Client: The target is a MobA/MobL family protein from Gammaproteobacteria, possibly a single domain of it: MTMVHIATKAISRKSGQSAVASAAYRAGDVLDDAKYGKTHDYSKKSGVMSSDIVLPFSLKALGVSVDRETLWNTAEAAETRSDSRVAREWLINLPYELDEYDRHQLAINFAQKLCDDMDVIADVCIHRPVMKLPFDPNVPPNSKYLREGEENPDPRNFHAHILVTTRAPIVGPNKTLAFDPKLKTPFEWSNKKRK

The starting nanobody, numbered sequentially along the chain, is: QVQLAESGGGLVQAGGSLRLSCAASGRTSDIYIMGWFRQAPGKERDFVAGINLRTGRTYYADSVKGRFTITRDNYKNTLYLQMDSLKPEDTAVYYCKGLSFDWATLKNDDVWGQGTLVTVSS

Here is the predicted structure of the unmutated complex.
């Protein structure tokens, strides 16, 4: 079975990134962004096989649920600094030998463990590789054709984008989602020490 | 395999206390969250308390917060639920639950004990 490879990076306002925009893009979704007063519409994005919100056991056990738009707008609203890291992305490859159901279960199970270990909420989006036609110097650059010198991805490279919150979720009034305004998760505290 | 066995249930008067135990055996190293649930007659199984075994963080249902305390003895692989200021509404079968994660298969599994009856009389 193909080995799982894991990578991580921050989604930061310092880099001009919106967590709402980032979540919309990865999910191929249409999300309203309250902070910036705009709609992010990625409904035409190809290659998105599934998208799911995963909660830590502590929230599930207390009856909390949340949709993608509410999740990321709430996470953005919890940050006041212009350089905040609002989300963190975990990228994992999924074995092509599994069928679609088993790849989905693997991604969800890993995300569940991640949520419980780090006390975060995860937004899990599974992507398939999108193959482009060979470079053609007679065709203007477009999304269907490779650019000069570009290669297609491995057609077996299924992967999950797991976008996690950087603050621990808490239960607000009426079982609503809130975030701890005083503390980032321990992972974010030690981020600078990760090289 | 992991097996869970509860004990410590019984009959107690309102205002009293009980301590439930849940002994874990088998491949306990895969368990990362443990908790207590309860089921009153004719009702669904409800969450009571949980603990993340890696971080030590505890979680409680609103109905028991301040009255119940969940703890674990890492050396005995035993989970405890200290129940104080018991009310008739706490009458239920109490179940121990473990969540395990198998890194070889990347699968989560739930493990349940058989339950222990707690009856709180007025």
């Amino acid at each position: 079975m193909t080995m799982v490879h894991i990578a991580t990076k921050a989604i930061s306002r310092k880099s001009g990134q919106s967590a709402v925009a980032s979540a919309a893009y990865r999910a191929g979704d249409v999300l309203d962004d309250a902070k910036y007063g705009k709609t992010h519409d990625y409904s035409k994005k190809s290659g998105v096989m599934s998208s799911d919100i995963v909660l830590p056991f502590s929230l599930k056990a207390l009856g909390v649920s949340v949709d993608r738009e509410t999740l990321w707008n709430t996470a953005e609203a919890a940050e006041t600094r212009s350089d905040s890291r609002v989300a963190r992305e975990w990228l994992i490859n999924l074995p092509y030998e599994l069928d679609e159901y088993d790849r989905h279960q693997l991604a969800i199970n890993f995300a569940q463990k991640l949520c419980d270990d780090m006390d975060v909420i995860a937004d899990v989006c599974i992507h398939r590789p999108v193959m482009k036609l060979p470079f053609d110097p007679n065709v203007p650059p477009n999304s269907k054709y490779l650019r000069e010198g570009e290669e297609n991805p491995d057609p077996r490279n299924f992967h999950a984008h797991i976008l996690v919150t950087t603050r621990a979720p808490i239960v607000g009034p009426n079982k609503t989602l809130a975030f701890d305004p005083k503390l980032k998760t321990p992972f974010e505290w030690s981020n600078k020490k990760r090289k | 395999q992991v097996q869970l066995a509860e004990s410590g249930g019984g009959l107690v008067q309102a205002g009293g206390s009980l301590r439930l135990s849940c002994a874990a055996s088998g491949r306990t190293s895969d368990i990362y969250i443990m908790g207590w649930f309860r089921q009153a007659p004719g009702k669904e199984r409800d969450f009571v308390a949980g603990i993340n075994l890696r971080t030590g963080r505890t979680y409680y249902a609103d109905s028991v917060k301040g009255r119940f305390t969940i703890t674990r003895d890492n050396y005995k692989n035993t989970l405890y639920l200290q129940m104080d200021s018991l009310k008739p509404e706490d009458t239920a079968v109490y179940y121990c639950k473990g969540l395990s994660f198998d890194w070889a298969t990347l699968k989560n599994d739930d493990v349940w004990g058989q339950g222990t009856l707690v009856t709180v009389s007025s």

Consultant: All the structures and effects on binding discussed here are computed, not measured.

Client: Binder Lys107, in CDR3, only grazes the target's Asn109. What does Lys107Leu do?

Consultant: Predicted binding is sharply reduced, and the variant cannot be placed reliably on the target. So faint a contact doesn't explain the loss.

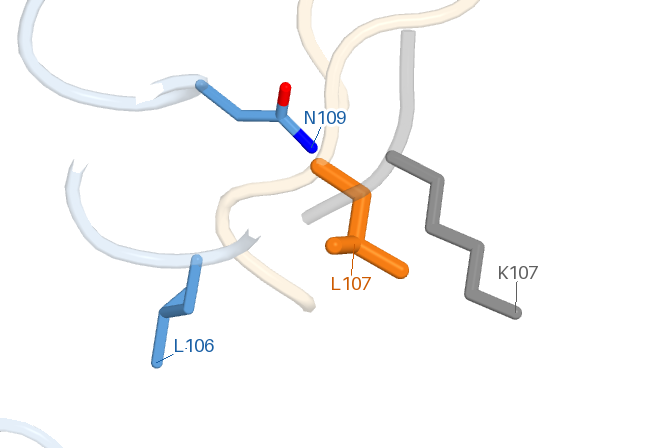
Lys107Leu near target Leu106 and Asn109, with the old side chain gray, the new one orange and target residues blue. Each close-up shows one of several predicted models, with close polar atoms joined by dashes; the description keeps to bonds found in a majority of the models.

Client: Phe101, also in CDR3, rests against the target's Asn109 and Lys113. How does Phe101Leu fare?

Consultant: It ranks far worse, with no dependable docking. Leucine is still hydrophobic, but probably cannot replace the broad, flat ring against those side chains.

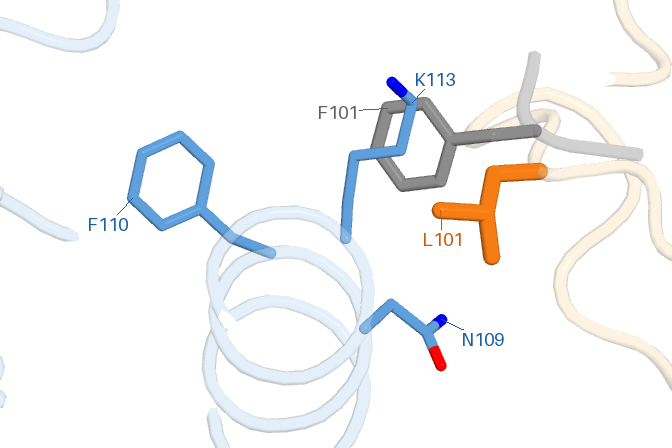
Phe101Leu, overlaid on the earlier pose, with target Asn109, Phe110 and Lys113.

Client: And Trp103Asp? That CDR3 tryptophan lies against target Phe110 and Lys113.

Consultant: Computed binding goes down steeply, and the position on the target becomes uncertain. Aspartate could in principle pair with the lysine, but it gives up a large nonpolar surface that likely matters more.

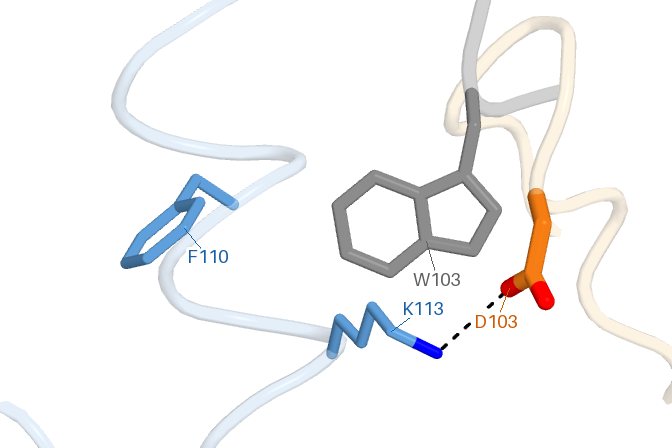
Trp103Asp with target Phe110 and Lys113.

Client: In CDR1, Tyr32 touches target Lys113 and Asp116, and hydrogen-bonds to the latter. What about Tyr32Arg?

Consultant: Predicted binding is essentially unchanged. The arginine forms a salt bridge with target Asp117 but sits near the like-charged Lys113. Elsewhere, binder Arg57 and Asn108 gain contacts while Trp103 loses target Phe110. Gains and losses may cancel, and the starting design remains the running best.

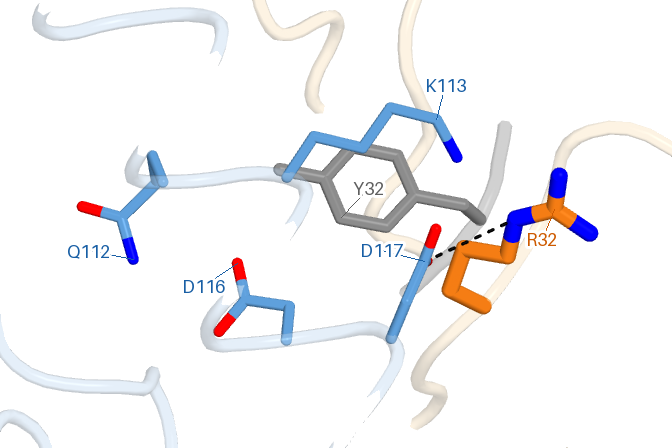
Tyr32Arg with target Lys113, Asp116 and Asp117.

Client: Its neighbor Ile33 contacts target Phe57 and Asp116. What happens with Ile33Leu?

Consultant: The variant is a much poorer predicted binder, with no trustworthy placement. The two residues are isomers, so shape is the likely issue: isoleucine branches closer to the backbone.

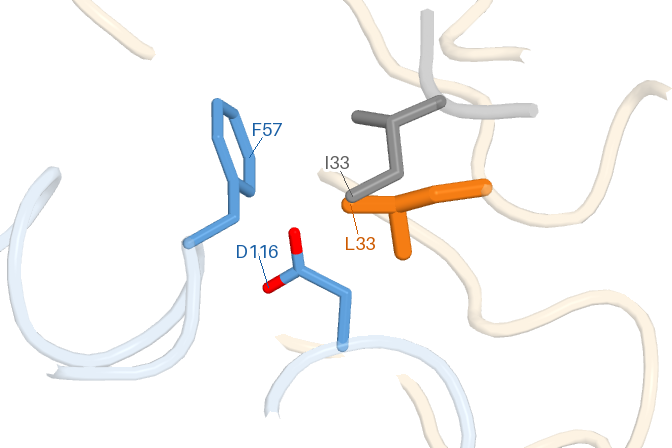
Ile33Leu with target Phe57 and Asp116.

Client: Asn52, in CDR2, hydrogen-bonds to the backbone of target Asp116. How does Asn52Ser compare?

Consultant: It ranks far worse, and no clear binding arrangement emerges. Serine may be too small to either keep that bond or offer useful packing in its place.

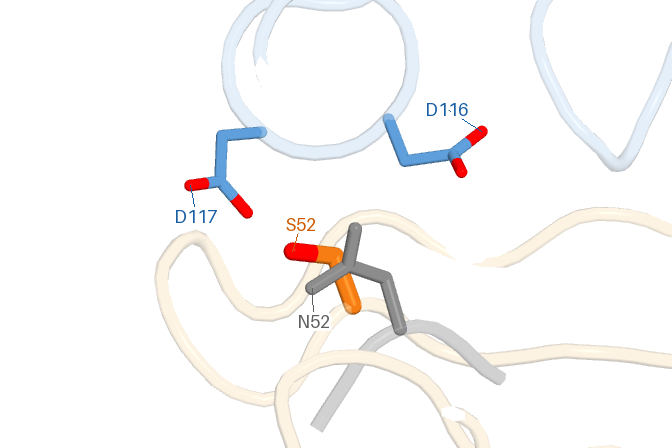
Asn52Ser with target Asp116 and Asp117.

Client: The binder's Leu106, in CDR3, touches the target's own Leu106, and its backbone hydrogen-bonds to target Asn109. What does Leu106Phe give?

Consultant: Predicted binding is improved, making this the running best. Phenylalanine keeps both interactions and also reaches target Val4 and Phe110, while binder Tyr59 picks up target Phe57. The larger ring seems to fill a hydrophobic patch that leucine only partly covers.

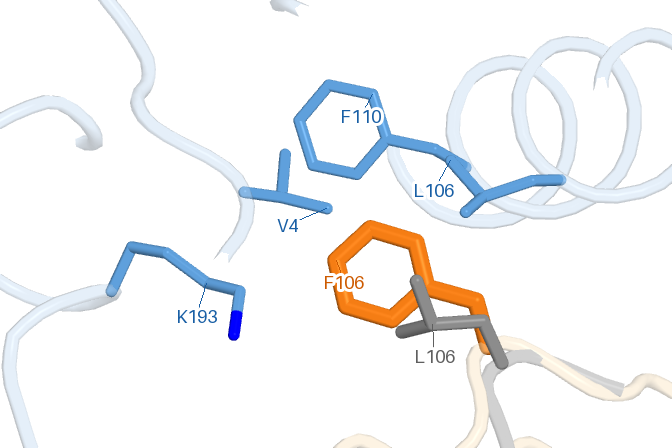
Leu106Phe with target Val4, Leu106 and Phe110.

Client: With Phe106 in place, Asn52 still bonds to the backbone of target Asp116. What about Asn52Thr?

Consultant: Computed binding goes up, and the mutation is carried forward. Threonine nestles against Asp116 instead of making that hydrogen bond, and binder Arg54 loses its salt bridge to target Asp117. A snug fit may count for more here than those polar links. Threonine has a methyl group that serine lacks, though the two were tried on different backgrounds.

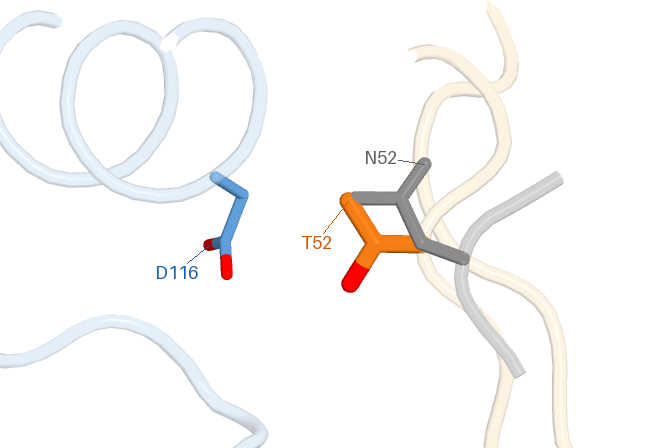
Asn52Thr with target Asp116.

Client: Tyr59, in CDR2, now lies across target Phe57, Ser58 and Ala61. How does Tyr59His do?

Consultant: Predicted binding drops heavily, leaving the complex poorly defined. The smaller, more polar ring is probably a poor match for this largely nonpolar stretch of helix.

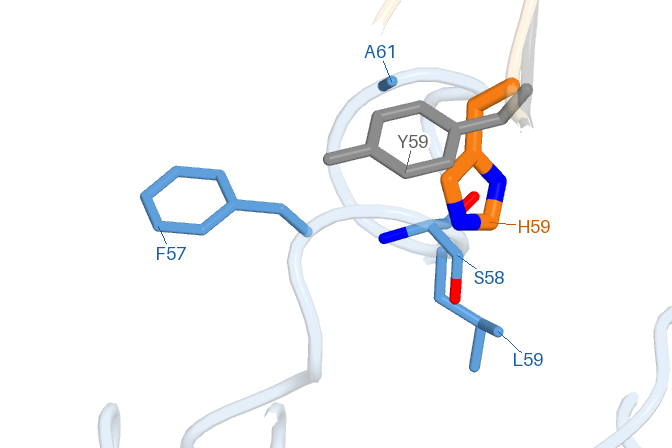
Tyr59His, overlaid on the earlier pose, with target Phe57, Ser58 and Ala61.

Client: What about Ile33Leu on the running best, where Ile33 still touches target Phe57 and Asp116?

Consultant: It ranks worse, by a smaller margin than before. Leucine keeps Phe57 but loses Asp116, and binder Thr52 also loses its contact with Asp116. That supports the idea that isoleucine's shape suits this spot better.

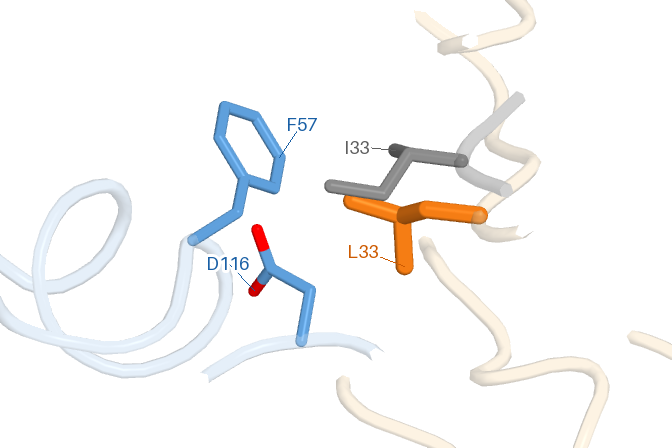
Ile33Leu on the Phe106 and Thr52 background, with target Phe57 and Asp116.

Client: Binder Phe101 now meets target Phe110 as well as Asn109 and Lys113. And Phe101Val?

Consultant: That is a far poorer predicted binder, without a reliable docked position. Valine and leucine both fall short here, which suggests a need for the ring's size or flatness.

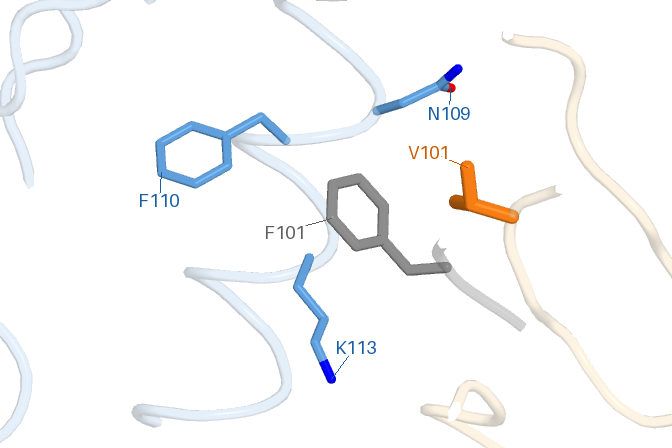
Phe101Val, overlaid on the earlier pose, with target Asn109, Phe110 and Lys113.

Client: Arg57, in CDR2, touches target Ser58, forms a salt bridge with Asp119 and hydrogen-bonds to the backbone of Pro169. What does Arg57Gly do?

Consultant: Computed binding goes down a long way, and the placement is unresolved. Glycine has no side chain to make those interactions, and it may also loosen the loop.

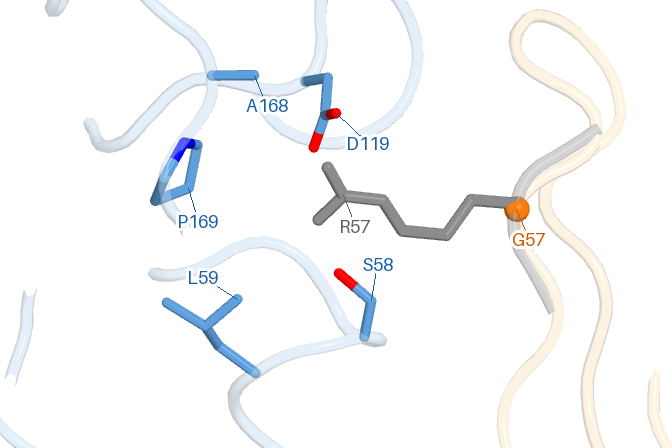
Arg57Gly, overlaid on the earlier pose, with target Ser58, Asp119 and Pro169.

Client: Binder Thr52 sits against target Asp116. How does Thr52Arg fare?

Consultant: It ranks far worse. Yet the arginine hydrogen-bonds to target Ser58 and the Asp116 backbone, and forms a salt bridge with Asp119. Binder Asn108 gains a hydrogen bond too, while Tyr59 loses target Ala61. These contacts don't explain so large a drop. Possibly the long side chain crowds the site or competes with binder Arg57 for Asp119.

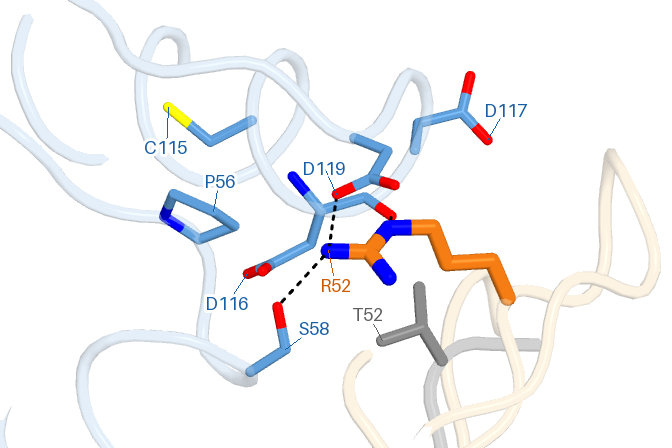
Thr52Arg with target Ser58, Asp116 and Asp119.

Client: And Arg57Leu, at the binder arginine that engages target Ser58, Asp119 and Pro169?

Consultant: Predicted binding is greatly reduced. Leucine only brushes Ser58 and Asp119, with neither the salt bridge nor the hydrogen bond. Taken with the glycine result, this suggests the position needs arginine's reach and charged tip.

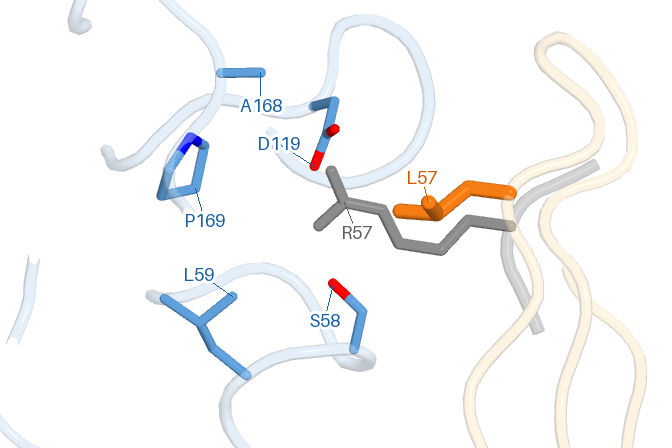
Arg57Leu with target Ser58, Asp119 and Pro169.

Client: Leu53, in CDR2, has no consistent contact with the target. What happens with Leu53Gly?

Consultant: The variant is a better predicted binder and becomes the running best. Gly53 makes a backbone-to-backbone hydrogen bond with target Asp116. Binder Met34 and the framework residue Phe37 now reach target Phe57, and Thr52 reaches Asp119. In exchange, binder Tyr32 leaves target Lys113, and Ile33 leaves Phe57 and Asp116. Glycine's small size and backbone freedom probably let the loop approach more closely and the nanobody reseat itself.

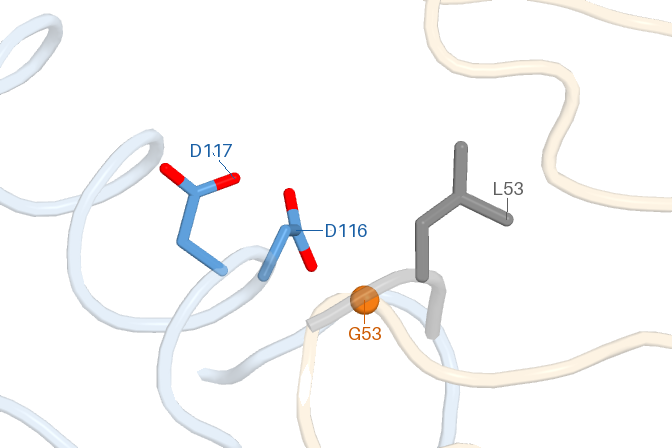
Leu53Gly, with the old binder overlaid on the new pose, beside target Asp116 and Asp117.

Client: In that arrangement, binder Tyr59 touches target Phe57, Ser58 and Leu62. How does Tyr59Trp compare?

Consultant: Computed binding goes down markedly. Tryptophan keeps Phe57 and Ser58 but trades Leu62 for Ala61. Binder Met34, Phe37 and Phe47 all lose target Phe57, while Tyr32 and Ile33 regain their earlier contacts. The bulkier ring appears to undo the reseating. Since histidine also does badly, tyrosine may be close to the size this site accommodates.

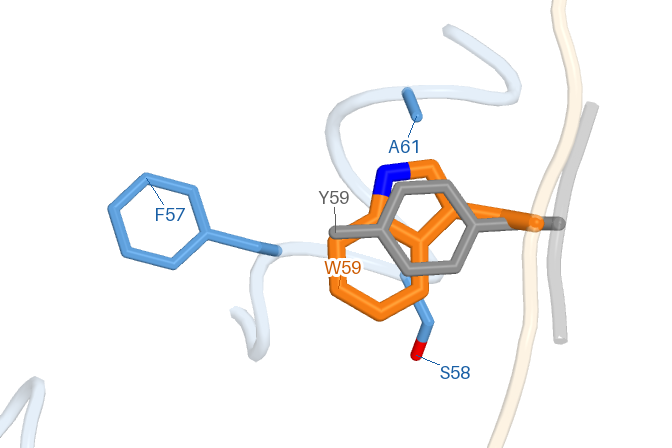
Tyr59Trp, with the old binder overlaid on the new pose, beside target Phe57, Ser58 and Ala61.

Client: Which design is best overall?

Consultant: The one combining Leu106Phe, Asn52Thr and Leu53Gly. It is a far better predicted binder than the start, and its interface is modelled with confidence.

Its sequence is: QVQLAESGGGLVQAGGSLRLSCAASGRTSDIYIMGWFRQAPGKERDFVAGITGRTGRTYYADSVKGRFTITRDNYKNTLYLQMDSLKPEDTAVYYCKGLSFDWATFKNDDVWGQGTLVTVSS

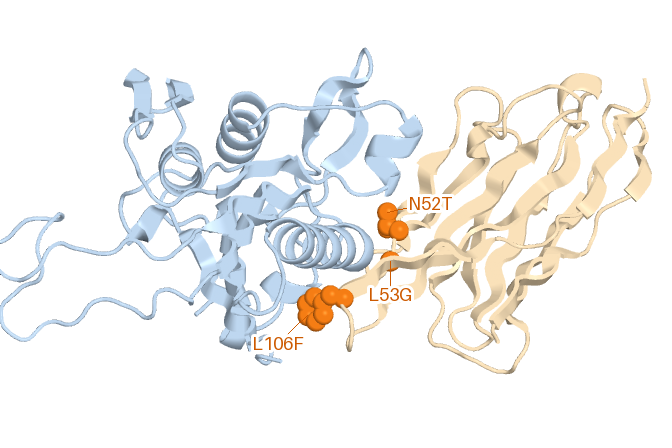
The whole final complex, with the target pale blue, the binder pale orange and the side chains that differ from the start as orange spheres.

Client: So what does this target want from a binder?

Consultant: The predictions favor nonpolar cover on two patches. Around target Phe110, that means aromatic rings at binder positions 101, 103 and 106, with Phe106 extending to target Val4 and Leu106. Around target Phe57, it means binder Tyr59 alongside Met34, Phe37 and Phe47, although those last three were never varied.

Along the target's acidic stretch from Asp116 to Asp119, they favor a close-fitting CDR2: compact threonine at 52, glycine at 53 with its backbone bonded to Asp116, and arginine at 57 to reach Asp119 and the Pro169 backbone. Binder position 32 accepts tyrosine or arginine, at least in the starting design.

They argue against replacing the CDR3 rings with smaller side chains, changing the ring at 59, removing Arg57, or putting serine or arginine at 52. Leucine is also disfavored at 33 and 107, though both were tested before the reseating. An extra salt bridge is no guarantee of better predicted binding here, and fit appears to matter more.